The binder covered a patch of myocilin made of several β-strands, the aromatic-rich loops beside them and a small piece of helix. It was a 77-residue minibinder that met this surface with an N-terminal strand and three helices. All structures and binding outcomes here are computational predictions, not experimental measurements.

Target sequence: MRDPKAAYPYTQETTWRIDTVGTDVRQVFEYDLISQFLRGYPSKVHVLPRPLESTGAVVYQGSLYFQGEESRTVIRYELRTETLKAEKEIPGAGYHGQFPYSWGGYTDIDLAVDETGLWVIYSTEAAKGAIVLSKLNPENLELEQTWETNIRKQSVANAFIICSTLYTISSYSLPDATVNFAYDTGTGSSKALTVPFKNRYKYSSMIDYNPLEKKLFAWDNFNMVTYDIKLSQM

Starting binder: SSSGPLDVVPPESIPPYTKEEIERLARRVAAEVDALFEAGNTEAQVIRKVFDEFGSGPNVAKVLEDAIKAWQARARQ

Modelled complex:
């Protein structure tokens, strides 16, 4: 993952990686240069004071935002100072496998960054498993606004947000999948889509949008892959 | 098409795991899956128990899905 709002001491090339094999996941690997990342030679290793859940973490404005293990709590960890700066329970959010994406894991709480800032994608029992998304204040994690969609979270393989619109992916494993729904937070309406989305290695699990690079970054069957974004309404 | 739809030939990146590490994880998870099904667990119970033992990240999820499919294929034989 990379920070679309990177500032001193970090650059746009600074990359973070979290290994998710094993329990009690606390290590965040920091790479100053792409050459170090490609060689597996970290510049620094952060040890989180709280264990991290699953694949939904993002780096934004010099902070790591992640779900605490076996909780509905989102945590802000400032990377430069290595300190927890905020935490917030997401009201009613499922966790630990209650409302995962279709590929499973404990993907109940998925953080996302778009052109407008920080979002959390989740579901609740009250929403009956429909995707709920909230805009978060990146400083204190307060929920600024919340939308309940009509898209069932367990029926989609993943989601990302571009320009305040939620997009979903139909399959994690079919080589020729689609971006199959869009939910516009400005209008509160959804639309079915058939935009081609190729799962190159047939197990796409993590998907993050970087609004600076205008790319999707995905973890696909032990490979990191990238997609250039040119989304049209047709 | 390249002008409208999302479709990119992704560059090969450094995998954080060697082939041997991937195979070792796959063997360990498959052995646990077999044992759990033989003990009478449902698929949902197997998934949860493997995630609680090995972690719930994408690599474990991948090898777990492969192991469940392999067991199901053998059970149909």
């Amino acid at each position: 993952m990379r920070d679309p709002k990177a500032a001193y001491p970090y650059t746009q090339e600074t990359t973070w990686r979290i290994d998710t094999v094993g329990t009690d996941v606390r290590q965040v690997f920091e790479y100053d240069l792409i050459s170090q990342f490609l060689r597996g030679y970290p510049s620094k290793v952060h040890v989180l004071p709280r264990p991290l859940e699953s694949t939904g973490a993002v780096v934004y404005q010099g902070s790591l935002y992640f779900q605490g293990e076996e909780s509905r709590t989102v945590i802000r960890y400032e990377l430069r100072t290595e300190t927890l700066k905020a935490e917030k329970e997401i009201p009613g959010a499922g966790y630990h496998g209650q409302f995962p994406y279709s590929w499973g894991g404990y993907t109940d709480i998925d953080l996302a960054v778009d052109e407008t800032g920080l979002w959390v994608i989740y579901s609740t029992e009250a929403a009956k498993g429909a995707i709920v998304l909230s805009k978060l204040n990146p400083e204190n994690l307060e929920l600024e606004q919340t939308w309940e969609t009509n898209i069932r979270k367990q029926s989609v393989a993943n989601a990302f947000i571009i320009c305040s619109t939620l997009y979903t992916i139909s399959s994690y494993s079919l080589p020729d999948a689609t971006v199959n729904f869009a939910y516009d937070t400005g209008t509160g309406s959804s639309k079915a889509l058939t935009v081609p989305f190729k799962n190159r290695y047939k197990y796409s699990s993590m998907i993050d949008y970087n609004p600076l690079e205008k790319k999707l970054f995905a973890w696909d069957n032990f490979n990191m892959v990238t997609y250039d974004i040119k989304l049209s309404q047709m | 098409s390249s002008s409208g739809p999302l479709d990119v030939v992704p560059p090969e990146s450094i995998p954080p795991y060697t082939k041997e590490e991937i195979e070792r994880l796959a063997r360990r998870v498959a052995a646990e899956v077999d044992a759990l099904f033989e003990a009478g667990n449902t698929e949902a119970q197997v998934i949860r128990k493997v995630f609680d033992e090995f972690g719930s990240g994408p690599n474990v999820a991948k090898v777990l899905e492969d192991a469940i499919k392999a067991w199901q294929a053998r059970a149909r034989q």

## Trial 1: Arg48Leu

Arg48, in the binder's second helix, hydrogen-bonded to the backbone of target His96. Arg48Leu scored far below the start, which remained the working design. The variant could not be placed reliably on the target. Leucine has neither arginine's charge nor its hydrogen-bond donors, so this site may prefer a polar, positive side chain.

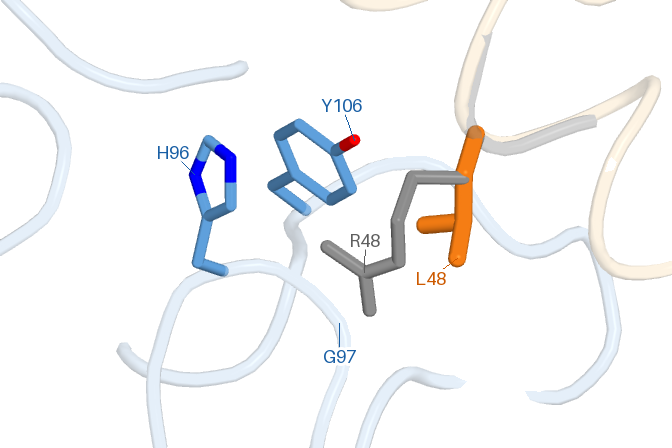
Arg48Leu overlaid on the earlier pose, with the old side chain gray, the new one orange and target His96, Gly97 and Tyr106 blue. In every panel, a dashed line is a polar contact in that particular model; some don't hold up in repeat predictions, and the text doesn't count them.

## Trial 2: Leu6Tyr, Asp7Tyr, Val60Tyr

Tyrosines replaced the binder's strand residue Leu6, which lay against target Ile229, its neighbor Asp7, which had no regular partner, and third-helix Val60, which touched target Val21. The variant ranked lower and was dropped. Its binding mode was uncertain, so crowding by the larger rings is only a guess.

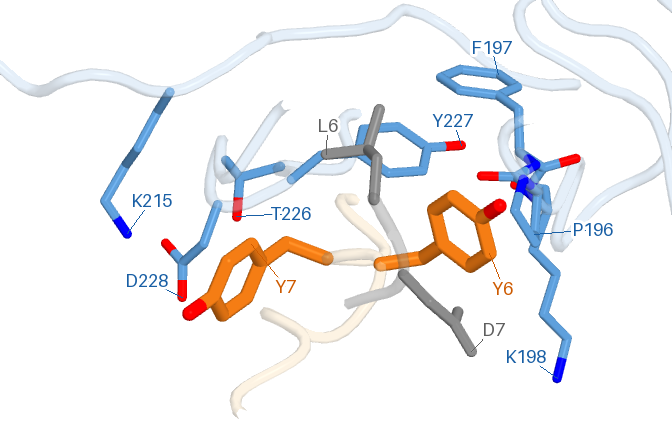
Leu6Tyr and Asp7Tyr overlaid on the earlier pose, near target Phe197, Tyr227 and Asp228.

## Trial 3: Gly4Glu, Glu12Ser, Asn59Gly

Of these binder residues, only third-helix Asn59 was well engaged, hydrogen-bonding to target Trp219 and resting on Phe222. The ranking hardly moved, and the start was retained. Gly59 made a backbone hydrogen bond with target Thr20, while binder Pro58 gained contact with target Thr20 and Trp103, possibly compensating for the missing side chain.

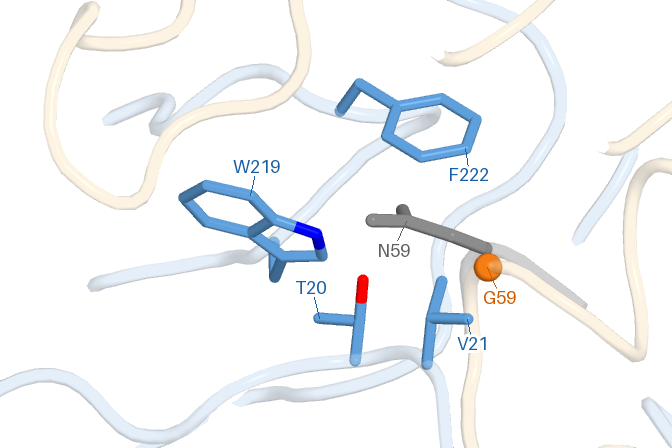
Asn59Gly with target Thr20, Val21, Trp219 and Phe222.

## Trial 4: Ser2Leu, Val9Thr, Pro16Met

Binder Ser2 and Val9 had no consistent partners, while Pro16, in the loop after the strand, sat against target Arg17 and Trp219. This combination was a far better predicted binder and became the working design.

Met16 nestled among target Phe37, Trp219, Asn223 and Met224, and its backbone bonded to that of Phe222. Thr9 paired with the backbone of target Asp228, while Leu2 stayed unengaged. Methionine offers a flexible hydrophobic side chain and the backbone NH that proline lacks, which plausibly helped, although the three mutations were not tested separately.

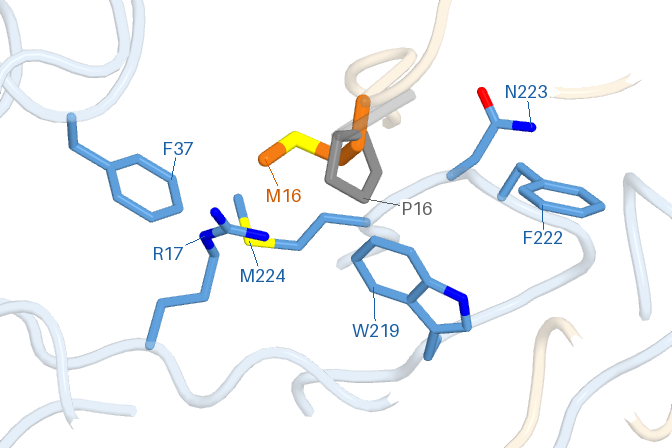
Pro16Met near target Phe37, Trp219, Phe222 and Met224, with the old binder overlaid on the new pose.

## Trial 5: Asn59Asp

Binder Asn59 touched target Val21 and Phe222 and hydrogen-bonded to Trp219. Aspartate scored about level with it and was not adopted. Asp59 kept the Trp219 bond and added one to target Thr20, but binder Ala61 lost its bond to target Tyr203, so the changes may have cancelled.

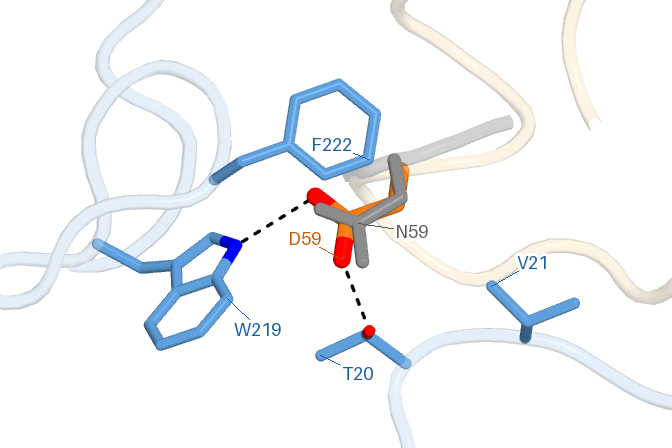
Asn59Asp with target Thr20, Val21, Trp219 and Phe222.

## Trial 6: Asp52Leu, Asn59His, Lys62Val

Binder Asp52 grazed target Thr23, His96 and Tyr106, Asn59 bonded to target Trp219, and Lys62 lay across target Tyr203, Asn221 and Phe222. The calculation strongly disfavored their replacement. His59 lost Trp219, Val62 lost Asn221, and Leu52 only brushed Thr23. A ring may fit poorly at position 59, but any of the three could have contributed.

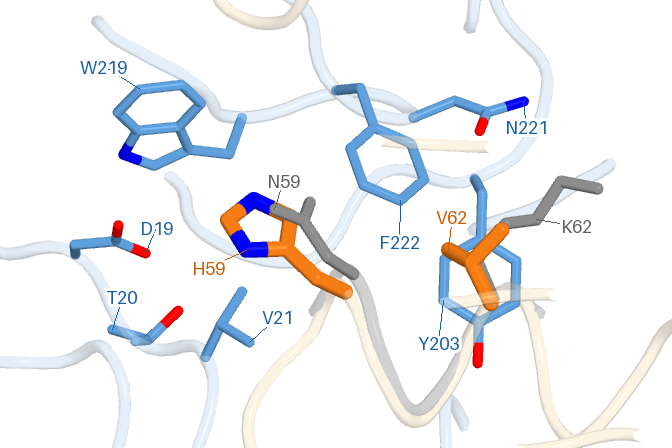
Asn59His and Lys62Val near target Val21, Tyr203, Trp219, Asn221 and Phe222.

## Trial 7: Glu12Ala, Arg48Lys, Glu53Gln

In the working design, Glu12 paired with the backbone of target Thr226, Arg48 bonded to target His96 and Tyr106, and Glu53 skimmed target Thr23. The variant ranked about the same and was set aside. Ala12 kept the backbone pairing and Gln53 remained peripheral. Lys48 lost both hydrogen bonds, which suggests that charge or polarity mattered more in trial 1 than those particular bonds.

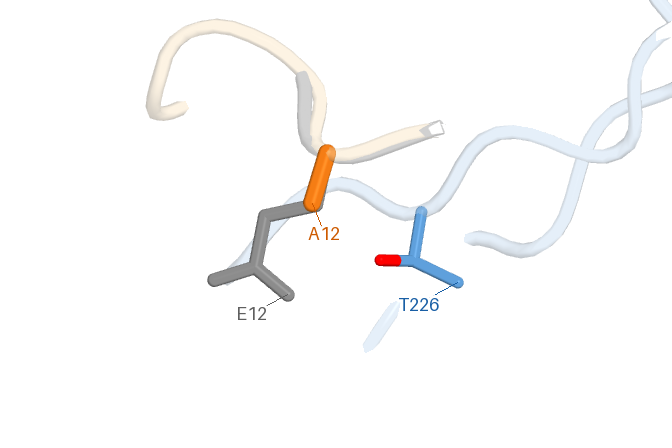
Glu12Ala beside target Thr226.

## Trial 8: Leu2Phe, Val8Arg, Phe54Tyr

Binder Leu2 had no settled contact, Val8 sat among target Phe197, Tyr227 and Ile229, and Phe54 made a backbone bond with target Gly22. The mutant underperformed in silico. Phe2 gained contacts including target Ile162 and Tyr167, and Tyr54 kept the backbone bond, but Arg8 lost all of valine's partners and neighboring binder residues shed contacts too. Placing a charge at a hydrophobic site is a likely, though unisolated, cause.

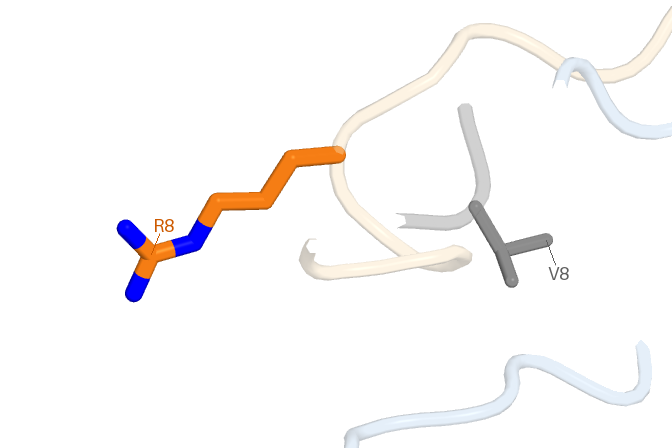
Val8Arg with the old binder overlaid on the new pose and no target residue near enough to draw.

## Trial 9: Ile14Glu

Ile14, in the binder's strand, leaned on target Leu38 and paired with the backbone of Met224. Glutamate made a poorer predicted binder. Both interactions persisted, so the contacts do not explain the drop, though a carboxylate is presumably a worse neighbor for leucine.

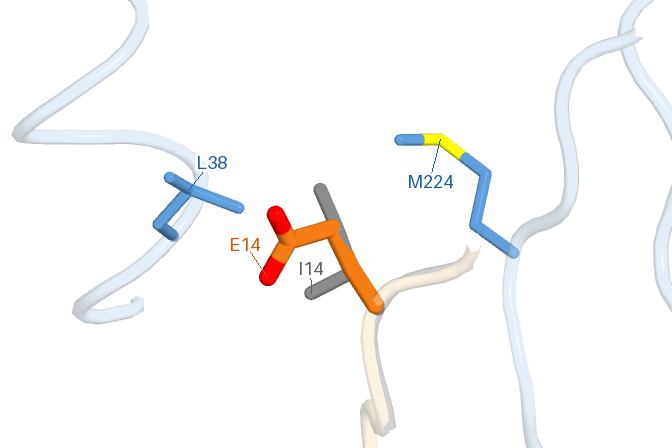
Ile14Glu with target Leu38 and Met224.

## Trial 10: Pro11Lys

Pro11, midway along the binder's strand, rested against target Arg200 and Tyr227. Pro11Lys scored above the working design and was carried forward. Lys11 formed a backbone hydrogen bond with target Thr226 and a salt bridge with Asp228. It probably helped both by supplying an NH for strand pairing and by complementing a nearby negative charge.

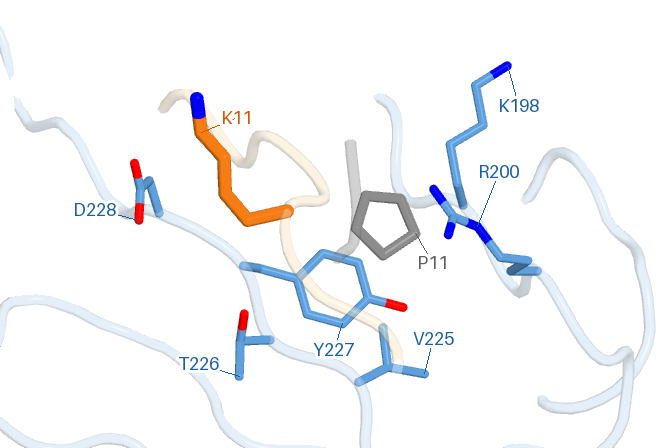
Pro11Lys near target Arg200, Thr226, Tyr227 and Asp228.

## Trial 11: Arg48Lys, Ser56Thr, Asn59Tyr

Binder Arg48 and loop residue Ser56 both contacted target Tyr106, and Asn59 still bonded to target Trp219. This set ranked far lower. Lys48 lost the hydrogen bond to Tyr106, Thr56 added bonds to the target's Glu53 and Ser54, and Tyr59 lost Trp219. Since Lys48 had been tolerated in trial 7, suspicion falls again on a ring at 59, without clearing Thr56.

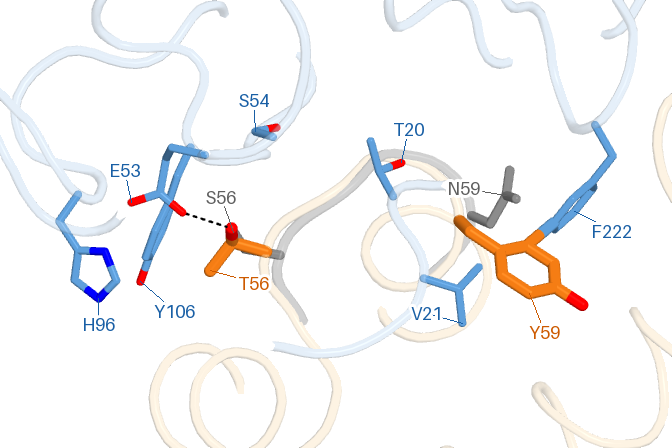
Asn59Tyr and Ser56Thr near target Val21, Glu53, Ser54, Tyr106 and Phe222.

## Trial 12: Glu12Tyr

Binder Glu12 held target Thr226 through backbone hydrogen bonds. The calculation was essentially indifferent to tyrosine, so glutamate stayed. Tyr12 made the same bonds, consistent with a position where the side chain matters little.

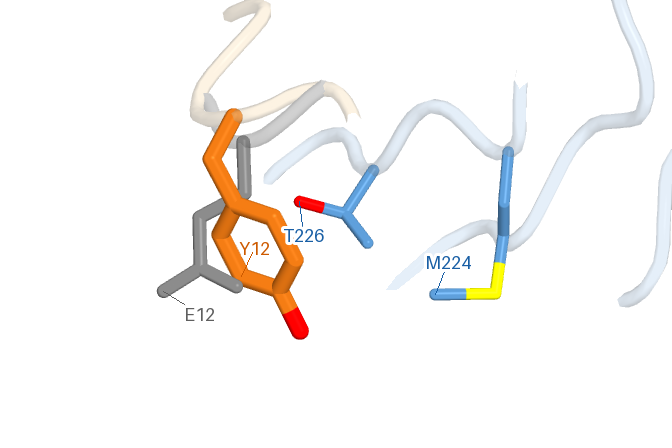
Glu12Tyr with target Met224 and Thr226.

## Trial 13: Tyr17Arg

The binder's loop residue Tyr17 hydrogen-bonded to target Arg17 and Asp19 and lay against Trp219 and Phe222. The mutant scored below the working design. Its new arginine formed a salt bridge with Asp19, but lost Trp219 and sat close to the target's own Arg17. Repulsion and reduced aromatic packing probably outweighed the ion pair.

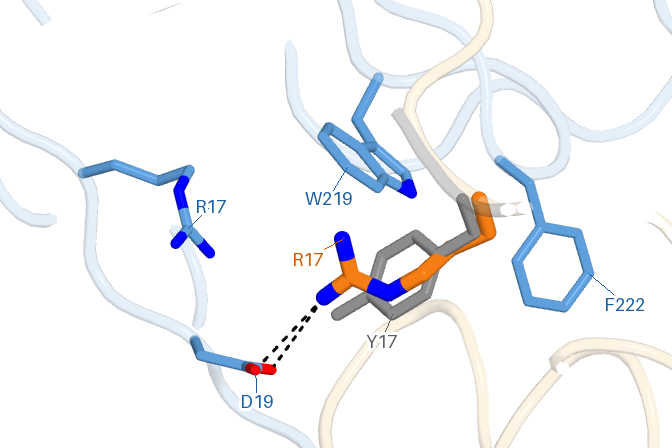
Binder mutation Tyr17Arg with target Arg17, Asp19, Trp219 and Phe222.

## Trial 14: Gly4Ser, Phe54Asn, Gly55Ser

Binder Gly4 and Phe54 made backbone bonds with target Ser232 and Gly22 respectively, and Gly55 lightly touched target Gly22 and Thr23. The result was roughly a tie in silico, leaving the working design unchanged. Ser4 lost its bond, Asn54 switched to Thr23, and Ser55 bonded to the backbone of target Thr20, apparently an even trade.

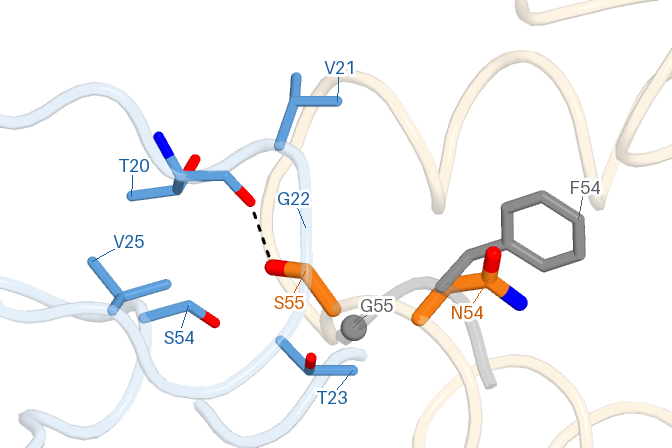
Gly55Ser and Phe54Asn beside target Thr20, Val21, Gly22 and Thr23.

## Trial 15: Met16Phe

Binder Met16 occupied the site lined by target Phe37, Trp219, Asn223 and Met224. Phenylalanine was disfavored by the calculation. It kept most contacts, exchanging Asn223 for target Arg17, while binder Tyr17 lost its bond to that arginine. A rigid ring may adapt to this site less well than methionine.

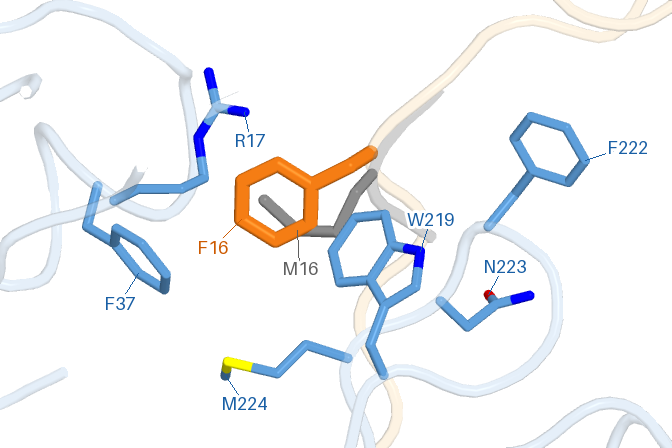
Met16Phe near target Arg17, Phe37, Trp219, Asn223 and Met224.

## Trial 16: Pro5Thr, Ile22Asn, Phe51Ile

In the binder, Pro5 touched target Ser232 and Met234, first-helix Ile22 met target Phe222, and second-helix Phe51 met target Tyr106. The variant was a much poorer predicted binder. Thr5 retained only a backbone bond to Ser232. Asn22 and Ile51 kept their partners, but binder Tyr17, Arg48 and Lys62 each lost an interaction. Poorer packing may have shifted the helices, though no single mutation can be blamed.

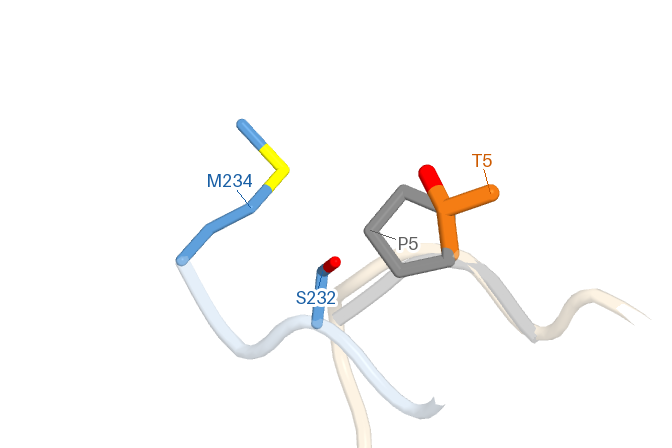
Pro5Thr with target Ser232 and Met234.

## What the predictions favor

The best design came from trial 10. It carried Ser2Leu, Val9Thr, Pro11Lys and Pro16Met and ranked far higher than the start.

Its sequence: SLSGPLDVTPKESIPMYTKEEIERLARRVAAEVDALFEAGNTEAQVIRKVFDEFGSGPNVAKVLEDAIKAWQARARQ

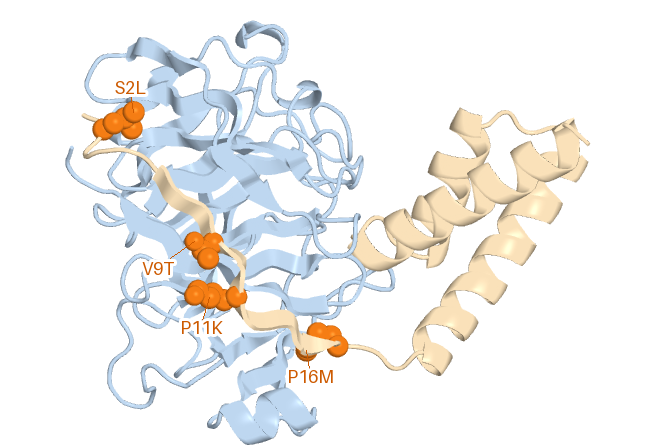
The final complex, with myocilin pale blue, the binder pale orange and side chains that differ from the start as orange spheres.

The predictions favor a binder whose backbone pairs along target residues 222 to 232, with lysine at binder position 11 to meet target Asp228 and methionine at 16 beside target Phe37 and Trp219. They also favor isoleucine over glutamate at 14 and tyrosine over arginine at 17, while position 12 accepts varied side chains.

Evidence drawn mostly from combined mutations points to hydrophobic residues at binder positions 6, 8, 22 and 51, a positive residue at 48 and a compact one at 59. The choices to avoid appear to be proline where the backbone could donate a hydrogen bond, rings at 59, charges against hydrophobic patches, and a positive side chain next to the target's Arg17.